Researcher: The target is purine-nucleoside phosphorylase: MKLLGCEVLFCTNAAGSLRPEVGPGSLVALSDHINTMPGTPMVGPNDDRYGDRFFSLANAYDADYRAMLQSVAAEEGFPLTEGVFVSYPGPNFETAAEIRMMQIIGGDVVGMSVVPEVISARHCGLKVVAVSAITNLAEGLGDVKLSHAQTLAAAELSRQNFINLICGFLRKLA

The starting binder is a nanobody: QVQLQESGGGLVQAGGSLRLSCAASGNIFKNNALGWYRQAPGKEREFVAAILSTGKAYYADSVKGRFTISRDNAKNTVYLQMNSLKPEDTAVYYCASLVRNYWGQGTQVTVSS

Predicted structure:
Amino acid sequence: MKLLGCEVLFCTNAAGSLRPEVGPGSLVALSDHINTMPGTPMVGPNDDRYGDRFFSLANAYDADYRAMLQSVAAEEGFPLTEGVFVSYPGPNFETAAEIRMMQIIGGDVVGMSVVPEVISARHCGLKVVAVSAITNLAEGLGDVKLSHAQTLAAAELSRQNFINLICGFLRKLA
Amino acid sequence: QVQLQESGGGLVQAGGSLRLSCAASGNIFKNNALGWYRQAPGKEREFVAAILSTGKAYYADSVKGRFTISRDNAKNTVYLQMNSLKPEDTAVYYCASLVRNYWGQGTQVTVSS
């Protein structure tokens, strides 16, 4: 996680895709999340110095910053999709049935991170922008095994586009 | 709309060479990866080579050392130089984007023994 001054948190992570057309090498700007973990970081005693006991997650993945990311991606000439992040606690990977459930409830990407950081950031009044780099399709979605060369090319493409996205975003903030 | 146009296919004898071209239109060429796939009759489409906007290239094991992928940013064009061709290289060759599902129409390469 990276804080951008006192006002914005820019989250990044690796994630699996629940959408066959959004494969390895893609970047996904997170529009919302579905928390399937058994708890949240705000369960328990509240420290009023940081935020209120009850708080909203409306627009938790700031829509204006997402539009800014889309502008940067368009200028850089690579696709940036938007999607809903589904948390999964792990350490085991999801079953094919769990993947189908996550698709049905409206998930687009799945991972083991991001959600606790976003909840904590929103509790203390930070705006959040988050981007997932797709490393794999989720269980049962890919029929064709990627060659090693395709996997390396996809990883390098996402790395390059991610750097350009962050740098472009920071320039627009200035 | 993004469009990919292949050219340069044809008939060649084993041991010969061909150069395929892929002209890309739209904004797909910058900060994207373009590549070549091939499909022989009755077989699954397979990866051949890809090149990133930085010029970094990746090859399937079956073509390493014989095929070279390159790009000309001024012409928005990707090339596949195919040397030491074998009958097993006979296929329809497709230009495609690595990440998104943009494909050309394909160009036939036939290598006679």

Where does it sit?

Modeller: Mainly along the target's helix from Ala149 to Gln160, with further contacts at Gly25, Ser26, Glu76 and Pro79. Numbering is sequential along each chain rather than by an antibody scheme. All structures and binding effects here are computed, not measured. Each variant is compared with the reference, the best design so far.

Researcher: What does T54N/Y58T do? In the binder's CDR2, Thr54 hydrogen-bonds to target Gln160, and Tyr58 rests on target Leu152 and Ala153.

Modeller: Predicted affinity decreases, and no reliable pose emerges. Threonine may cover the helix less well than an aromatic ring, but the two effects cannot be separated.

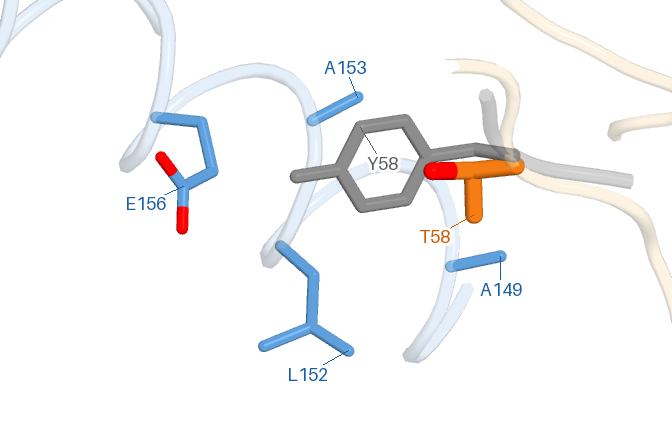
Y58T beside target Leu152 and Ala153, with the old side chain gray, the new one orange and target residues blue. In every panel, a dashed line is a polar contact in that particular model; the text follows the consensus of the predictions, so the two can differ.

Researcher: And L52F/S53G/Y58I/L98R? Besides Tyr58, this changes Leu52, against target Glu156; Ser53, grazing target Gln160; and CDR3's Leu98, on target Ala153.

Modeller: The modelled interaction gets weaker, with the binder's placement uncertain. A charged arginine facing alanine is one plausible cost.

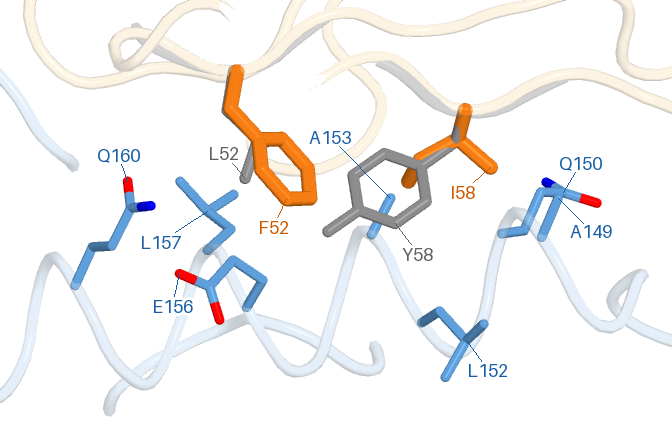
L52F and Y58I, overlaid on the reference pose, near target Leu152, Ala153 and Glu156.

Researcher: N31F/A33Q/L52W/R100H? Along with Leu52, it replaces CDR1's Asn31, hydrogen-bonded to target Glu76 and Asn161; Ala33, on target Leu157; and Arg100, on target Pro79.

Modeller: Predicted affinity is lower, and there is no dependable pose. Three side chains grow considerably, so crowding is possible.

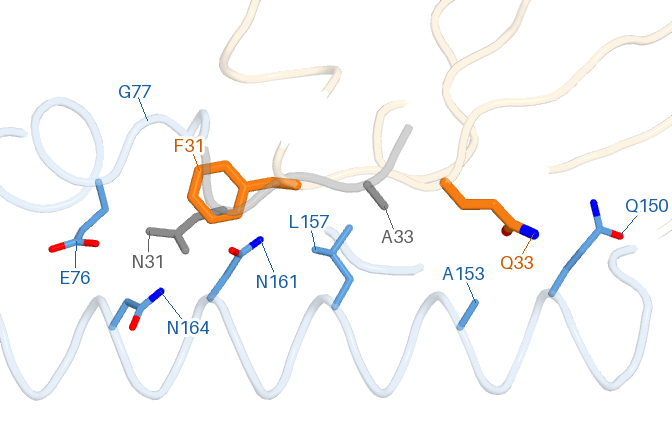
N31F and A33Q near target Glu76, Leu157 and Asn161.

Researcher: What about N31R/L52W/K56Y/Y58W? Binder Lys56 only brushes target Glu156, while the others hold the contacts already described.

Modeller: This gives a weaker modelled interaction and no trustworthy placement. Three large aromatics in CDR2 may be hard to fit against the helix.

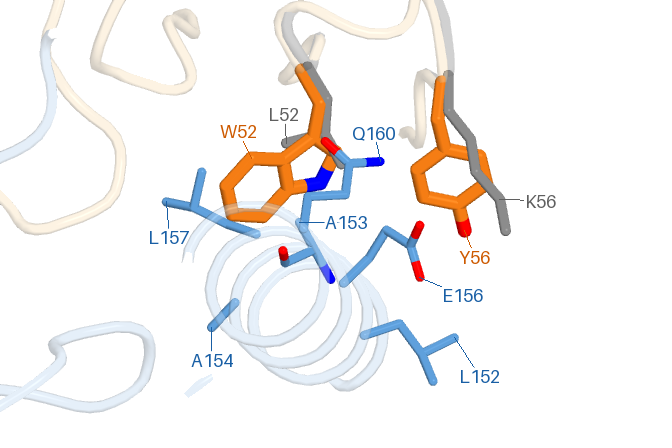
L52W and K56Y, overlaid on the reference pose, near target Ala153, Glu156 and Gln160.

Researcher: K30L/L52I/V99F/R100H? Beyond Leu52 and Arg100, it alters Lys30, against target Glu76, and Val99, against target Gly25, Ser26 and Leu157.

Modeller: Predicted affinity decreases, with the pose unresolved. Phenylalanine might be too big beside the target's strand. The starting design remains the reference.

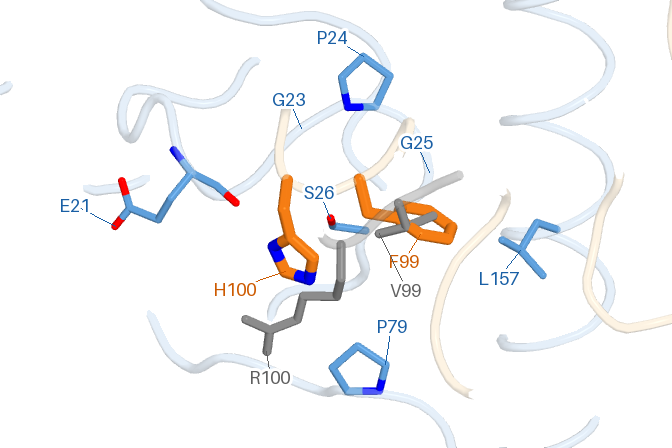
V99F and R100H near target Gly25, Ser26 and Pro79.

Researcher: How does N31S/V99T fare? It changes Asn31, with its bonds to target Glu76 and Asn161, and Val99, lying against that strand.

Modeller: Predicted affinity increases greatly, and this becomes the reference. Ser31 now rests on target Phe78. Thr99 stays against target Gly25 and Ser26 and gains a backbone-to-backbone hydrogen bond with Gly23. The binder's framework also engages: Tyr37 meets target Val144, while Glu44 and Arg45 reach target Lys145. The nanobody seems to settle differently, though neither substitution can be credited alone.

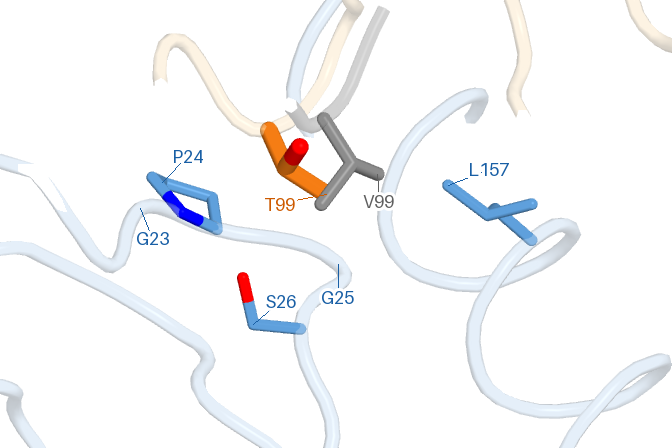
V99T beside target Gly23, Gly25 and Ser26.

Researcher: From there, S31Y/L52H/Y59N/L98K? Ser31 is on target Phe78, Leu52 on Glu156, Tyr59 just reaches Ala149, and Leu98 now covers Ala153, Ala154 and Leu157.

Modeller: The modelled interaction gets much weaker, leaving no credible pose. Burying lysine's charge on that nonpolar patch is probably unfavorable.

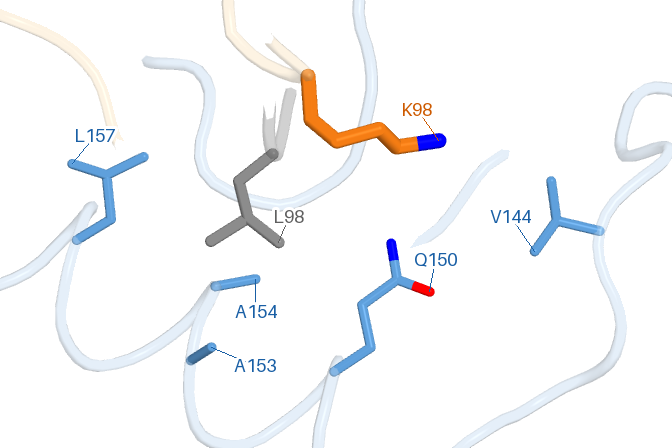
L98K, overlaid on the reference pose, near target Ala153, Ala154 and Leu157.

Researcher: N32A/L52E/L98F/T99Y? Binder Asn32 skims target Pro79, Leu52 and Leu98 face the helix, and Thr99 bonds to target Gly23.

Modeller: Predicted affinity is far lower, and the placement is unclear. Glu52 could repel target Glu156, and two rings could crowd CDR3.

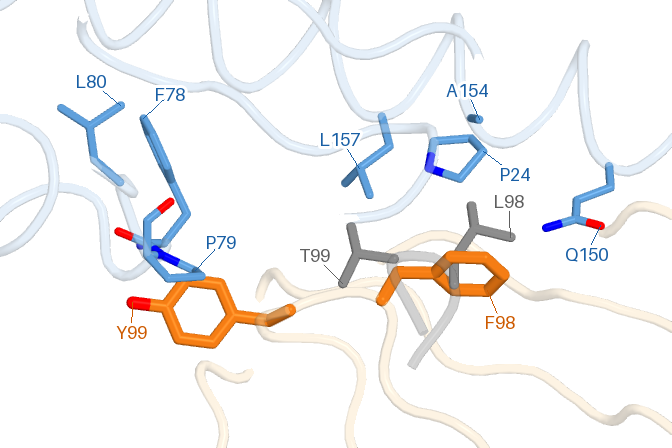
L98F and T99Y, overlaid on the reference pose, near target Pro24, Pro79 and Leu157.

Researcher: Take S31G/T54D/Y58T/L98M. Thr54 now makes only marginal contact with target Gln160; Ser31 is on target Phe78, and Tyr58 and Leu98 are on the helix.

Modeller: Predicted affinity decreases sharply, without a reliable pose. Losing the ring at 58 or adding an acid near target Glu156 could each contribute.

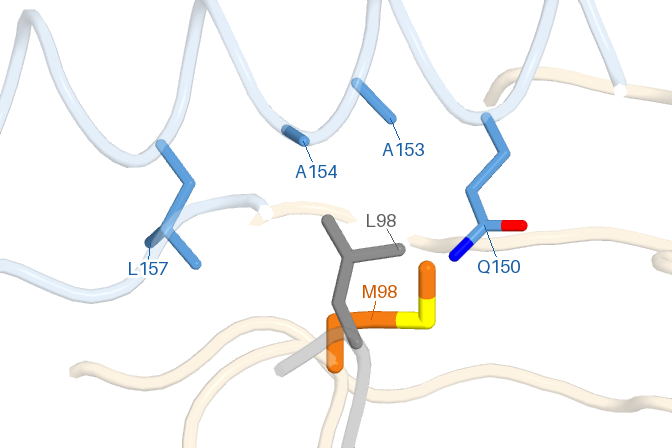
L98M, overlaid on the reference pose, near target Ala153, Ala154 and Leu157.

Researcher: And N32S/L52N/Y58T/L98M, changing the light touch on target Pro79 and three residues that lie against the helix?

Modeller: The modelled interaction is much weaker and its geometry uncertain. Small polar residues at 52 and 58 may leave the helix poorly covered.

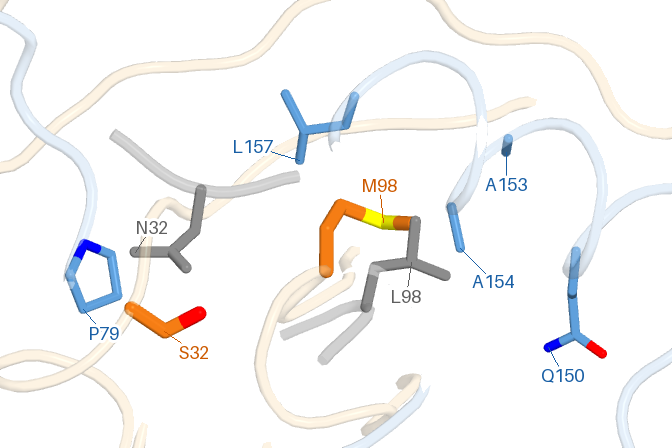
L98M and N32S near target Pro79, Ala153 and Leu157.

Researcher: What about L52V alone, shortening the side chain against target Glu156?

Modeller: Predicted affinity is much lower, and no convincing pose remains. The contacts do not explain so large an effect from one carbon fewer.

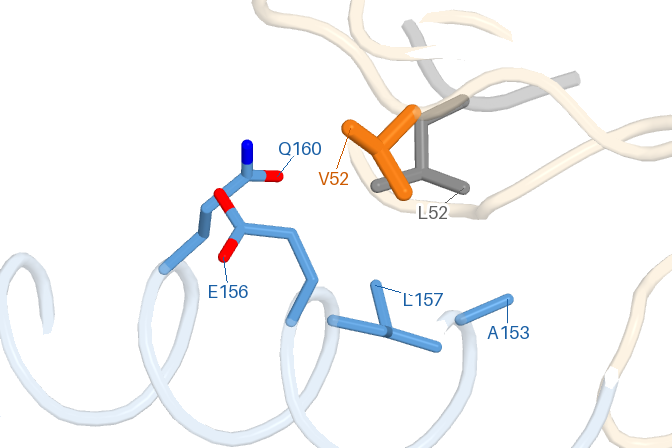
L52V near target Ala153, Glu156 and Leu157.

Researcher: T99L alone? Thr99 has the backbone bond to target Gly23 and lies against Gly25 and Ser26.

Modeller: The modelled interaction gets weaker. Leu99 touches target Gly25, Pro79 and Leu157, but the Gly23 bond disappears, as do the framework contacts with target Val144 and Lys145. A longer, nonpolar side chain probably shifts the backbone out of position, with effects well beyond CDR3.

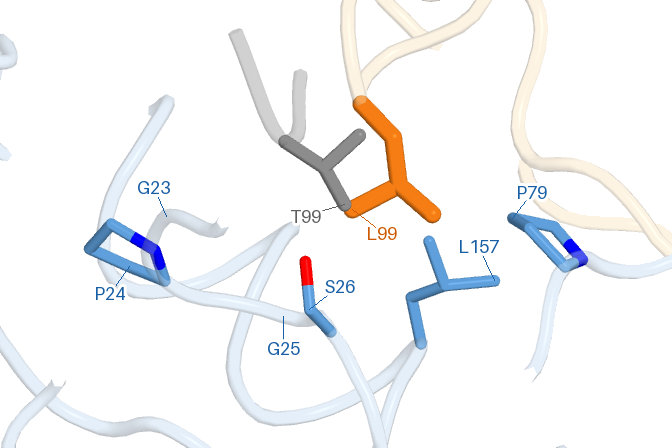
T99L near target Gly23, Gly25, Pro79 and Leu157.

Researcher: Y58M alone, replacing the ring on target Leu152 and Ala153?

Modeller: There is a large decrease in predicted affinity, and the pose becomes unreliable. Methionine is hydrophobic too, so tyrosine's broad, rigid shape probably matters.

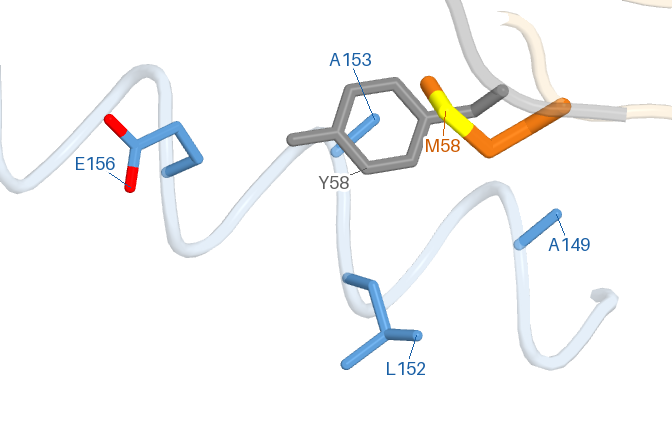
Y58M beside target Leu152 and Ala153.

Researcher: How about N32D/L52V/T54N/L98M? Asn32 and Thr54 lightly touch target Pro79 and Gln160, Leu52 meets Glu156, and Leu98 covers the nonpolar patch.

Modeller: Predicted affinity increases, making this the reference. Asp32 only grazes target Leu157, but Val52 nestles against Ala153, Glu156 and Leu157. Asn54 hydrogen-bonds to target Glu156 and Gln160, and Met98 touches target Pro24, Ala153 and Ala154. Binder Ser53 gains a bond to Gln160 and Lys56 a salt bridge to Glu156, while Ala33 loosens from Leu157 and Arg100 leaves Val144.

Three of these substitutions appeared in variants with lower predicted affinity, L52V even by itself. Perhaps valine suits only when its neighbors help draw CDR2 against the helix.

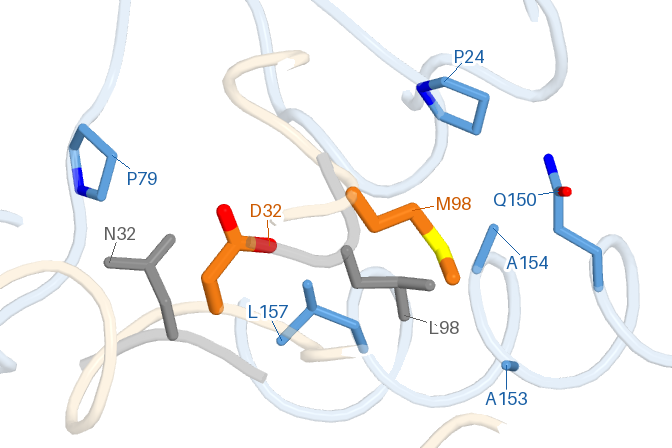
L98M and N32D near target Pro24, Ala153, Ala154 and Leu157.

Researcher: K56Y/Y58L/R100Y/N101Y? Lys56 pairs with target Glu156, though near the like charge of Arg159. Tyr58 covers the helix, Arg100 skims target Glu21 and Pro79, and Asn101 bonds to target Pro20's backbone.

Modeller: The modelled interaction gets far weaker, with no dependable placement. Giving up the salt bridge, the ring at 58 and an amide together is probably too costly.

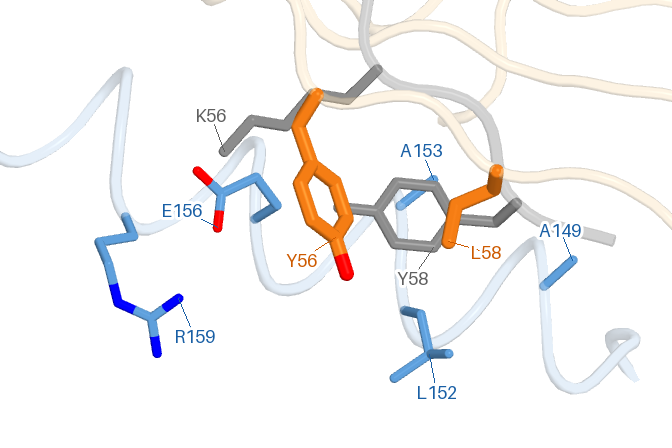
Y58L and K56Y near target Leu152, Glu156 and Arg159.

Researcher: A33V? Binder Ala33 now scarcely reaches target Leu157.

Modeller: Predicted affinity is higher, so this becomes the reference. Val33 contacts both target Ala153 and Leu157, its two extra methyl groups apparently filling a nonpolar gap. Binder Arg45, Met98 and Asn101 gain contacts with target Val144, Gln150 and Leu137, respectively. Arg45 loses its bond to target Lys145, Phe47 its contact with Ser147, and Tyr58 its contact with Glu156.

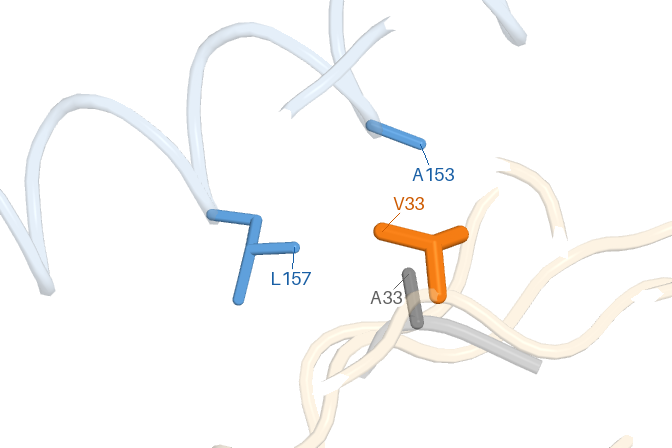
A33V beside target Ala153 and Leu157.

Researcher: And K56N, at the salt bridge with target Glu156?

Modeller: Predicted affinity is essentially unchanged, and the reference keeps Lys56. Asn56 hydrogen-bonds to Glu156, suggesting that a neutral donor can stand in for the charge.

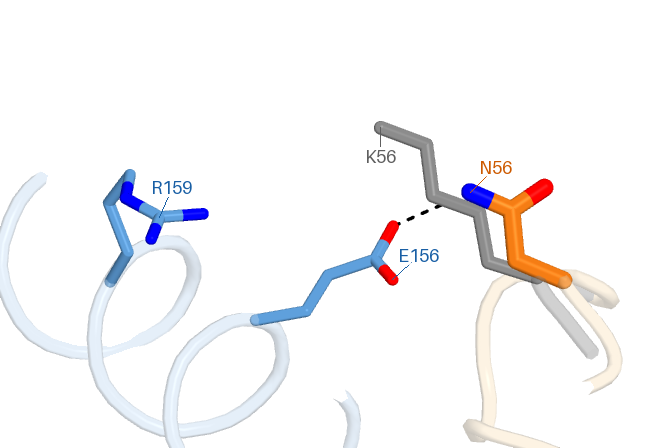
K56N near target Glu156 and Arg159.

Researcher: Which design comes out best overall?

Modeller: The one carrying N31S/N32D/A33V/L52V/T54N/L98M/V99T, with a confidently modelled interface and far higher predicted affinity than the start: QVQLQESGGGLVQAGGSLRLSCAASGNIFKSDVLGWYRQAPGKEREFVAAIVSNGKAYYADSVKGRFTISRDNAKNTVYLQMNSLKPEDTAVYYCASMTRNYWGQGTQVTVSS

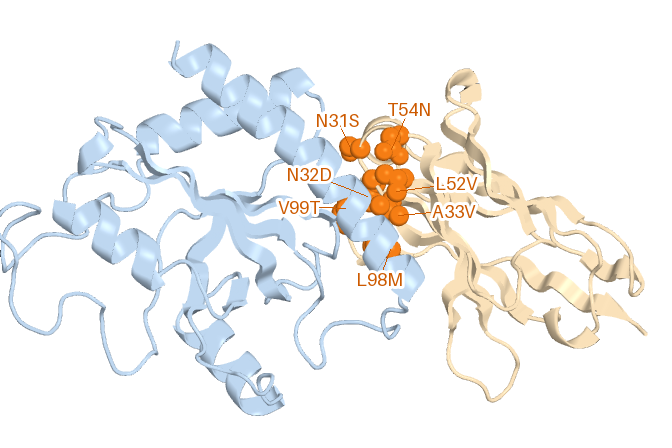
The final complex, with the target pale blue, the binder pale orange and side chains that differ from the start as orange spheres.

Researcher: So what does this target want from a binder?

Modeller: The predictions favor close nonpolar cover of its helix around Ala153 and Leu157: binder Val33, Tyr58 and, in the right company, Val52 and Met98. The helix's polar residues, Glu156 and Gln160, suit hydrogen-bond donors, such as asparagine at binder position 54 and lysine or asparagine at 56. Small polar residues suit 31 and 99, with Ser31 on target Phe78 and Thr99 bonding through its backbone to target Gly23 and Ser26. Framework Tyr37, Arg45, Phe47 and Trp103 extend the interface over target Val144, Ala149 and Gln150, and Asn101 holds target Pro20.

The predictions argue against replacing Tyr58, enlarging position 99, or shortening Leu52 in isolation. Aromatics at 31 or 52 and positive charge at 98 also look unfavorable, though they appear only alongside other substitutions.